User: The target is the DAC domain of DisA, the DNA integrity scanning protein of Acetivibrio thermocellus.

Its sequence: DDEIIEVLRMMAPGTSLREGLDNILLARTGALIVIGDSEKVLSLVDGGFYINKDYTPAHIYELAKMDGAIILSKDLKKILYANALLVPDTSIPTAETGTRHKTADRVAKQTGEVVVSISQRRNIITIYMGSRKYILRET

The starting antibody Fv: VH: QVQLQESGPGLVKPSQTLSLTCSFSGFSISSENYMPGWIRQPSGKGLEWLAHIYSIGRALYNPSLKSRLTISKDTSKNQVSLKITSVTAADTAVYFCARTNIKERYIDSWGQGTLVTVSS VL: DIQMTQSTSSLSASVGDRVTITCRASQSILDALNWYQQKPGKAVKLLIYWASNLQSGVPSRFSGSGSGTDYTLTISSLQQEDFATYFCQQSFRQRPTFGQGTKLEIK

Co-folded model of the target and the binder:
């Protein structure tokens, strides 16, 4: 329960992270964002750009225009990767149907980190935390 | 003080497997902050990255050599090893073990290097 | 992959000179550029990381600059111990690649 409260706080309206996510949502570009920079996450990256620059809402908005994943540091101060192919263990079960959502679900289960998927088609933000799934709506 | 020491055969015949070992002191290869790895330098030529290994055991390889490379670790000996199968004269080089910062991606420690010659 | 080019393979200079070594990337690497010093028989030494950050224990006469595709290593007042080969390396992509090296020889 404390874990859920922390996730909701980091994505609350008015936060820097929520501003970035809302900008991506409104631009309808979609995104796959991992919040967590442990070795468990970093070892799943295949390719992409390692940039290690300050996080801002404007930065993730621009980077989300590329395919692949964005990886943020756990403290939300840095963007470590963009355009990253995440290669989770495919034997991890998932009920999701789209590739982005399947990857997000598996990475969250495998690493225990928070993974955010933004669907350009459905215009929704989905949060994966371990085996949990949470959908943010505009209301 | 972190120290990296390569150990290798010196001379290997063509078609054989080259085996290298790097012993670390002052640093545990179980650390989640670093990736041990291997880089080589043929005589008079540039440096070529070969492989990194994460503390969890996953490896990343140079794609041009991937089919011939195996990197592994022995945490009880604090050692990282590299094997290169089917060697040719093109594999003659000085081989360095190295330690890369996982989050910053620069190589902060290198061994002195060990020469491996492949000759018939 | 990203090709790193050091157009000068060797450079001669005298003790006390200001020396500049250049490195060009085949695409923008957003300051993910590191510099290393190699002397025969010795471990390679990191000098500069992320284009301009001086590694701990490296003399302040070394500095790095540049952006985008073009980067430089500067030695402000060359010392006897500075003759070596200098390599740049990009860490922007997962596979690191290196420049060919610039050998600095003291006159």
């Amino acid at each position: 329960d404390d874990e859920i409260i922390e996730v909701l706080r980091m994505m609350a309206p008015g936060t820097s992270l929520r501003e970035g996510l809302d900008n991506i949502l409104l631009a309808r570009t979609g995104a796959l964002i991992v919040i967590g920079d442990s070795e468990k996450v970093l070892s799943l990256v295949d390719g992409g750009f390692y940039i290690n620059k300050d996080y801002t809402p404007a930065h993730i908005y621009e980077l989300a225009k590329m395919d692949g994943a964005i990886i943020l540091s756990k403290d939300l101060k840095k963007i470590l990767y963009a355009n990253a192919l995440l290669v989770p263990d495919t034997s991890i079960p998932t009920a999701e149907t789209g590739t982005r959502h399947k990857t997000a679900d598996r990475v969250a289960k495998q690493t225990g980190e928070v993974v955010v998927s933004i669907s350009q088609r459905r215009n929704i933000i989905t949060i994966y935390m371990g085996s949990r799934k949470y959908i943010l709506r505009e209301t | 003080q972190v120290q990296l020491q390569e150990s290798g055969p010196g001379l290997v015949k063509p078609s054989q497997t080259l085996s290298l070992t790097c012993s670390f002191s002052g640093f545990s290869i179980s650390s989640e902050n670093y990736m041990p790895g291997w880089i080589r330098q043929p005589s008079g030529k540039g440096l070529e990255w070969l492989a990194h290994i994460y503390s969890i055991g996953r490896a990343l390889y140079n794609p041009s050599l991937k089919s011939r490379l195996t990197i592994s670790k022995d945490t009880s000996k604090n050692q990282v090893s590299l094997k290169i199968t089917s060697v040719t004269a093109a594999d003659t080089a000085v081989y360095f073990c190295a330690r890369t910062n996982i989050k910053e991606r620069y190589i902060d420690s290198w061994g002195q290097g060990t020469l491996v010659t492949v000759s018939s | 992959d990203i090709q790193m080019t050091q157009s000068t393979s060797s450079l001669s200079a005298s003790v006390g000179d200001r020396v500049t070594i250049t490195c060009r990337a085949s695409q923008s690497i957003l300051d993910a550029l590191n510099w290393y010093q190699q002397k025969p028989g010795k471990a390679v030494k990191l000098l500069i990381y992320w284009a301009s950050n001086l590694q701990s224990g490296v003399p302040s006469r070394f500095s790095g600059s540049g952006s985008g595709t073009d980067y430089t290593l500067t030695i402000s007042s060359l010392q006897q111990e500075d003759f070596a080969t200098y390599f740049c390396q990009q860490s922007f992509r997962q596979r690191p690649t290196f420049g060919q090296g610039t050998k600095l020889e003291i006159k």

Where does the antibody sit?

Model: It covers a helix bearing target E39, L42 and S43, the loop through F49, Y50 and I51, and a strand carrying N52 and K53. I mark antibody residues HC or LC for heavy or light chain, numbered sequentially along each; unmarked residues are the target's. All structures and binding outcomes here are computed, not measured.

User: Would LC F92Y disrupt binding?

Model: Yes, predicted binding weakens. In CDR-L3, LC F92 rests against target F49 and I51 and shares a backbone hydrogen bond with Y50. Tyrosine keeps all this and also leans on Y50, so the contacts don't explain the loss.

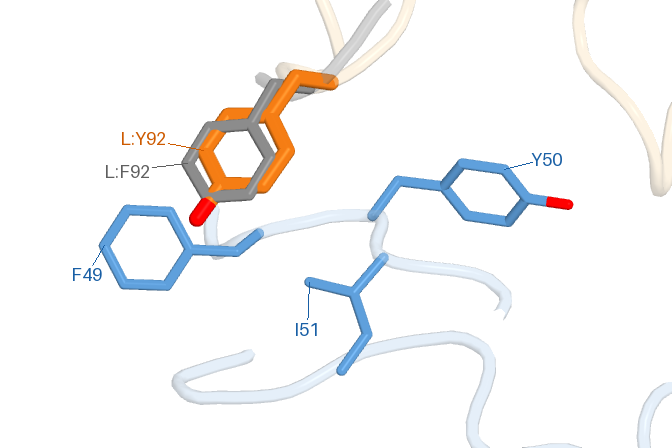
LC F92Y, with the old side chain gray, the new one orange, and target F49, Y50 and I51 blue. Here and below, any dashes link polar atoms that lie close in one sampled model; only those that persist from model to model count as bonds in the text.

User: Does the LC F92L mutant still hold onto the target as well as before?

Model: No, it is predicted to hold on far less well. It has no reliable modelled placement, so its contacts are unknown. Possibly branched leucine cannot replace a flat ring against target F49 and I51.

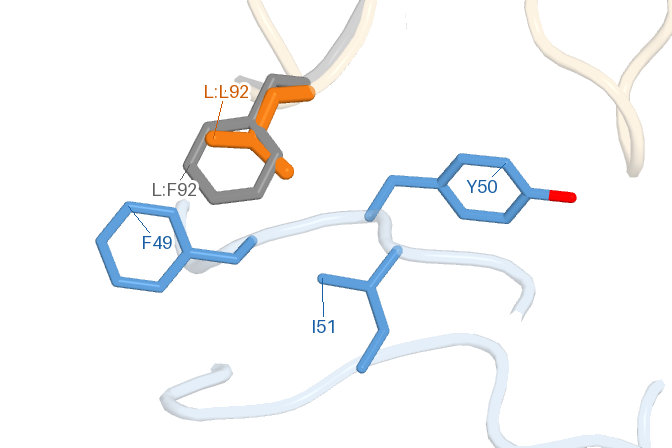
LC F92L beside target F49, Y50 and I51.

User: Does LC F92V undermine what the starting design does well?

Model: Yes, it undermines predicted binding. Valine keeps the target F49 contact and the backbone bond to Y50 but no longer reaches I51. With tyrosine and leucine also falling short, the position seems to prefer phenylalanine's particular shape.

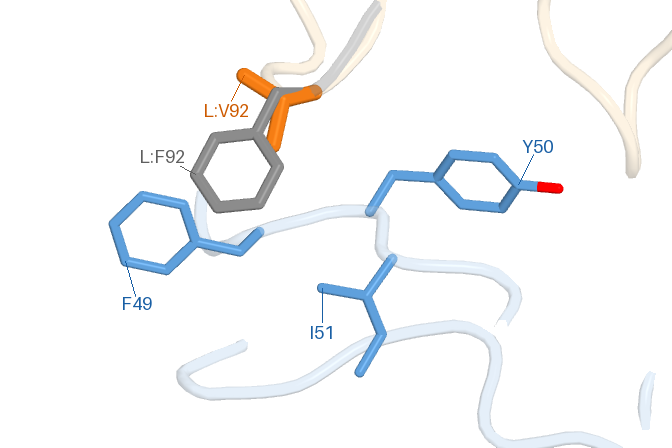
LC F92V beside target F49, Y50 and I51.

User: If HC S55K were built, would it beat the best design so far?

Model: Probably not; it is expected to fall far short. In CDR-H2, HC S55 hydrogen-bonds to target E39 through both backbone and side chain. Lysine offers an attractive charge, yet the mutant cannot be placed with confidence. This close approach may need a small residue.

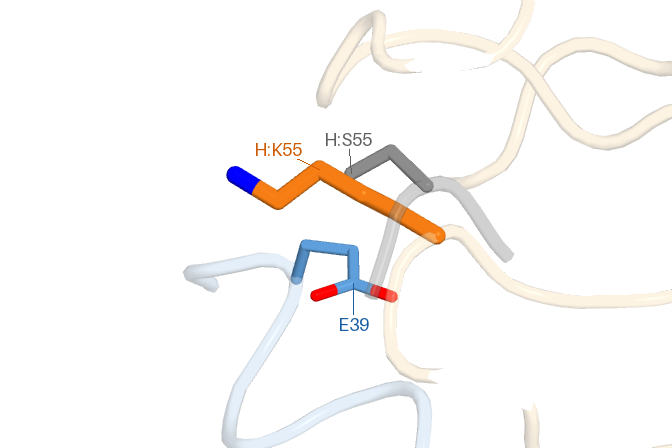
HC S55K beside target E39.

User: Does HC R105Q improve complementarity at the interface?

Model: No, computed binding worsens. Arginine and glutamine both lie against target Y50 from this CDR-H3 position, leaving the cause unclear. Arginine's positive charge may suit the aromatic ring better than a neutral amide does.

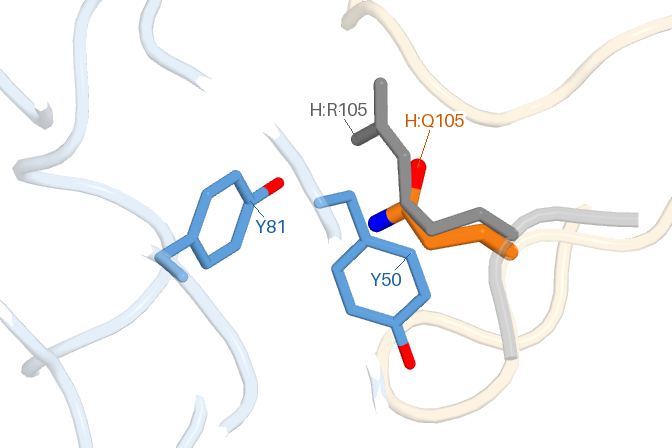
HC R105Q with target Y50 and Y81.

User: What is the net effect of HC R105F?

Model: A large net loss in predicted binding. No trustworthy arrangement emerges to show what replaces arginine's contact with target Y50. Both substitutes lack arginine's charge and reach, which suggests that one or both matter.

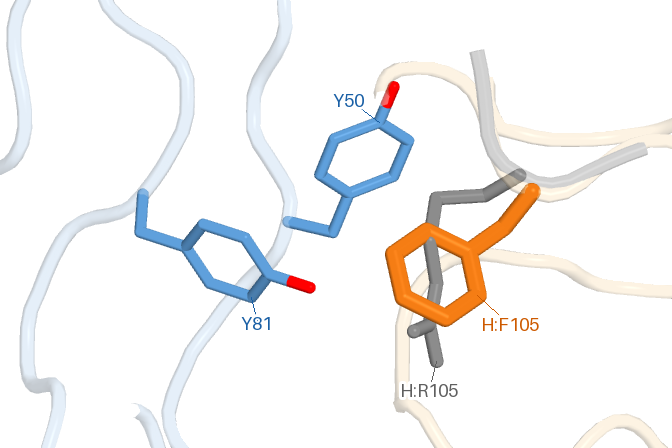
HC R105F with target Y50 and Y81.

User: Would LC R93L disrupt binding?

Model: Yes, modelled binding suffers. In CDR-L3, LC R93 touches target F49 and hydrogen-bonds to the G48 backbone. Leucine still meets F49, but its side chain cannot donate that bond, a likely reason for the drop.

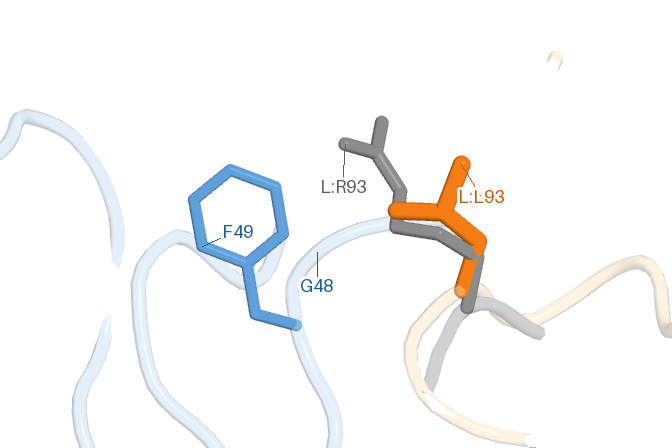
LC R93L beside target G48 and F49.

User: Does the LC S91M mutant hold on as well as before?

Model: Yes, about as well, by prediction. Serine and methionine alike only graze target Y50 from CDR-L3. New contacts elsewhere, with target Y81 and V45, bring no evident benefit, and the starting design remains the best so far.

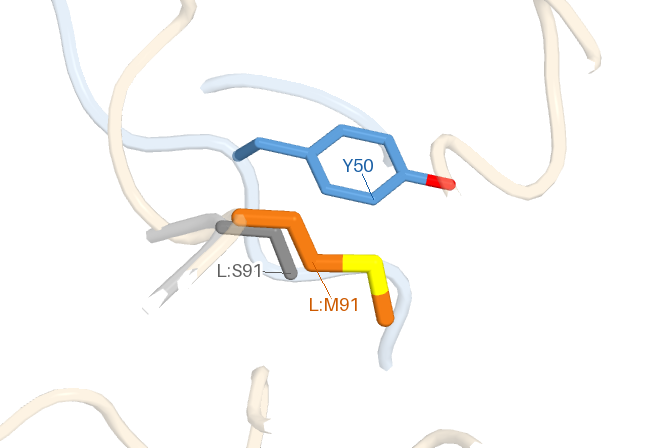
LC S91M near target Y50.

User: Does HC I102L undermine what already works?

Model: No, it builds on it, improving predicted binding, and is carried forward. In CDR-H3, both isomers nestle against target E39 and L42. The unchanged contacts offer no explanation, though leucine, branching farther from the backbone, may fit the helix more comfortably.

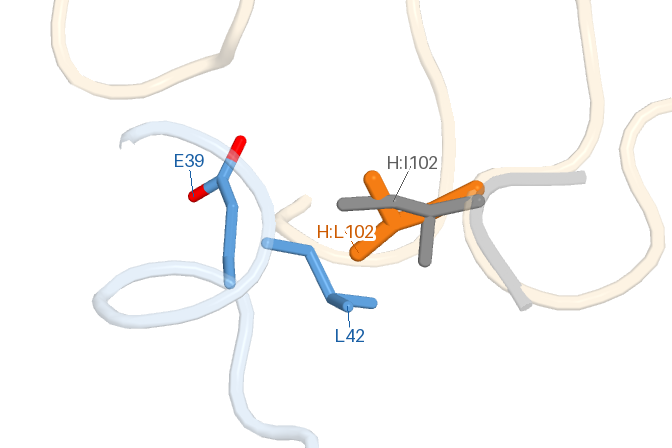
HC I102L beside target E39 and L42.

User: If HC R58K were added, would it beat that design?

Model: Probably not; its predicted binding falls short. Here HC R58, in CDR-H2, hydrogen-bonds to the backbones of target S43 and V45 and lies against S43 and L44. Lysine keeps only the S43 interactions, and HC I56 loses touch with S43. Arginine's broader tip probably spans this stretch better.

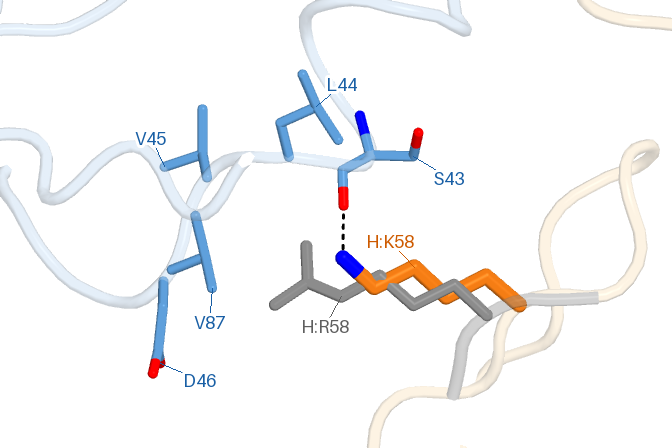
HC R58K with target S43, L44, V45, D46 and V87.

User: Does LC Q94I improve complementarity?

Model: Yes, predicted binding improves, and the mutation joins HC I102L. In CDR-L3, glutamine hydrogen-bonds to the backbones of target V45 and G47 and touches D46 and G47. Isoleucine instead meets target Y81. Meanwhile, HC E104 loses its bond to N52, and LC W50 its contacts with Y50 and I51. Nonpolar contact may compensate, but these changes don't readily explain the gain.

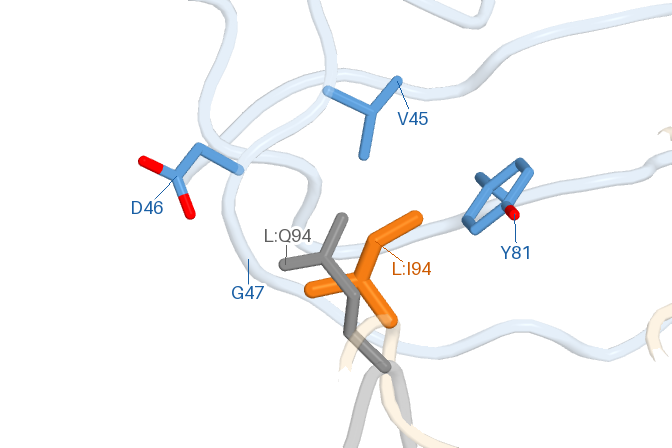
LC Q94I with target V45, D46, G47 and Y81.

User: What is the net effect of adding LC S91A?

Model: A slight gain in predicted binding, so it is kept too. Alanine, like serine, hardly reaches target Y50, but LC W50 in CDR-L2 regains its contact with that residue. Any benefit from removing the hydroxyl is probably indirect.

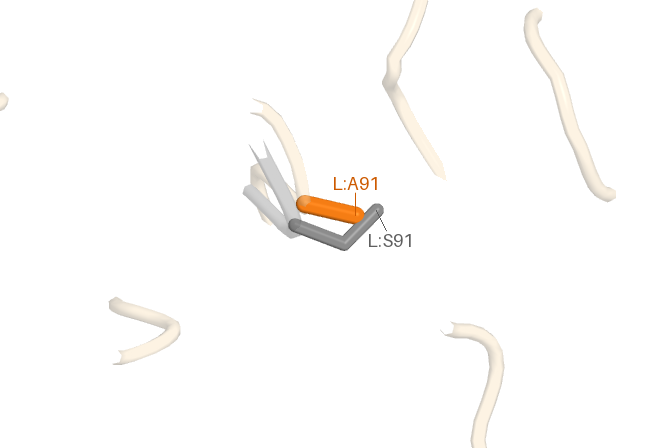
LC S91A, with no target residue close enough to draw.

User: Would HC R58K disrupt binding in this updated design?

Model: No, predicted binding looks undisturbed, though the mutation is not kept. Arginine now engages only target S43, and lysine reproduces that contact and backbone bond, although HC E32 slips from E39 and HC I56 from S43. Arginine's advantage seems to depend on reaching target L44 and V45.

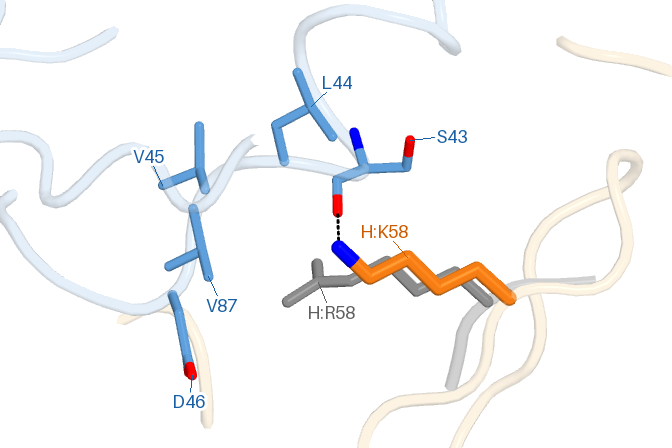
HC R58K with target S43, L44, V45, D46 and V87.

User: Does the HC E32S mutant hold on as well as the best design so far?

Model: No, it is predicted to hold on slightly less well. Serine at this CDR-H1 position removes a negative charge near target E39 while still touching it. However, HC I56 and HC R58 both let go of S43, which may outweigh that relief and the new contacts with target L42 and D46.

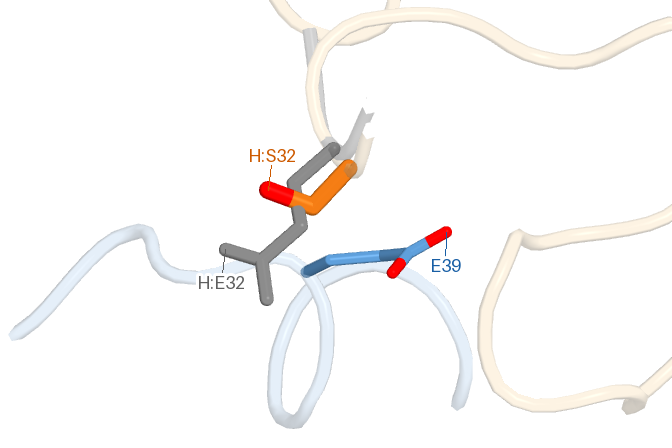
HC E32S beside target E39.

User: Does HC I56K undermine the best design so far?

Model: Yes, computed binding declines. In CDR-H2, isoleucine sits against target S43, whereas lysine leaves it and only brushes E39. HC E32 also loses contact with E39, and LC W50 with Y50. The added charge apparently finds no salt bridge to repay those losses.

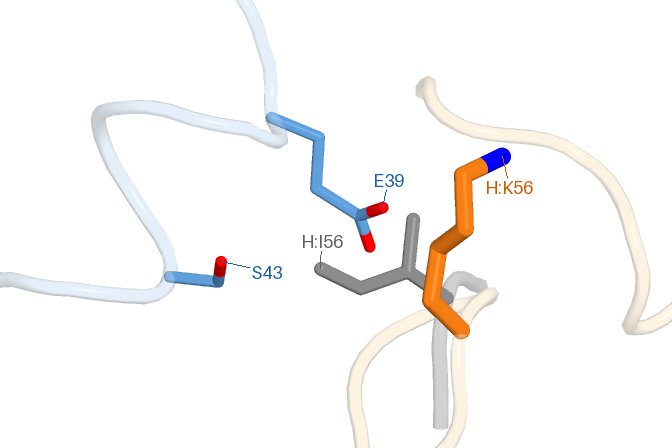
HC I56K with target E39 and S43.

User: Which design comes out best overall?

Model: The one combining HC I102L, LC Q94I and LC S91A. It is predicted to bind far better than the start, with moderate confidence in its interface. In that model, LC R95 forms a salt bridge with target D46, while LC I94 no longer shows its Y81 contact.

Its sequence: VH: QVQLQESGPGLVKPSQTLSLTCSFSGFSISSENYMPGWIRQPSGKGLEWLAHIYSIGRALYNPSLKSRLTISKDTSKNQVSLKITSVTAADTAVYFCARTNLKERYIDSWGQGTLVTVSS VL: DIQMTQSTSSLSASVGDRVTITCRASQSILDALNWYQQKPGKAVKLLIYWASNLQSGVPSRFSGSGSGTDYTLTISSLQQEDFATYFCQQAFRIRPTFGQGTKLEIK

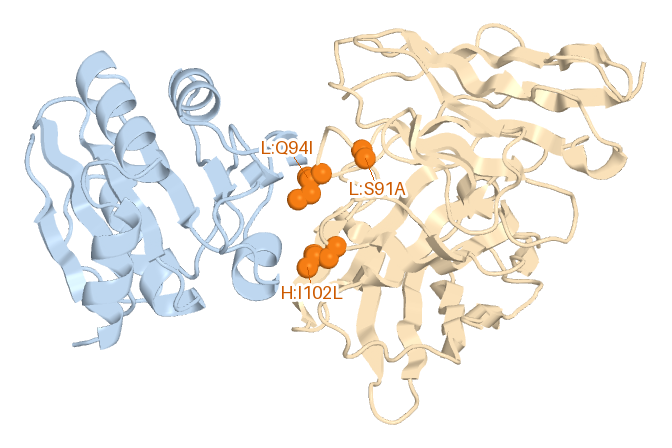
The whole final complex, with the target pale blue, the antibody pale orange, and side chains that differ from the start as orange spheres.

User: What does this target want from a binder?

Model: Along the target helix, the predictions favor a small hydrogen-bonding HC S55 at E39, leucine at HC 102 against E39 and L42, and nonpolar HC I56 at S43. Arginine is the safer choice at HC 58, since lysine matches it in only one setting.

Along the target loop, they favor the plain aromatic ring of LC F92 against F49, LC R93 bonding to the G48 backbone, and HC R105 against Y50, supported by isoleucine at LC 94 and, slightly, alanine at LC 91. Salt bridges from HC K103 to target D37 and LC D31 to target K53 persist, though no mutant tests them.

The predictions argue against placing lysine at HC 55 or HC 56 merely because target E39 is near, replacing LC F92, or trading LC R93 or HC R105 for neutral side chains. Even removing an apparent charge repulsion, as at HC E32, can cost slightly more than it gains.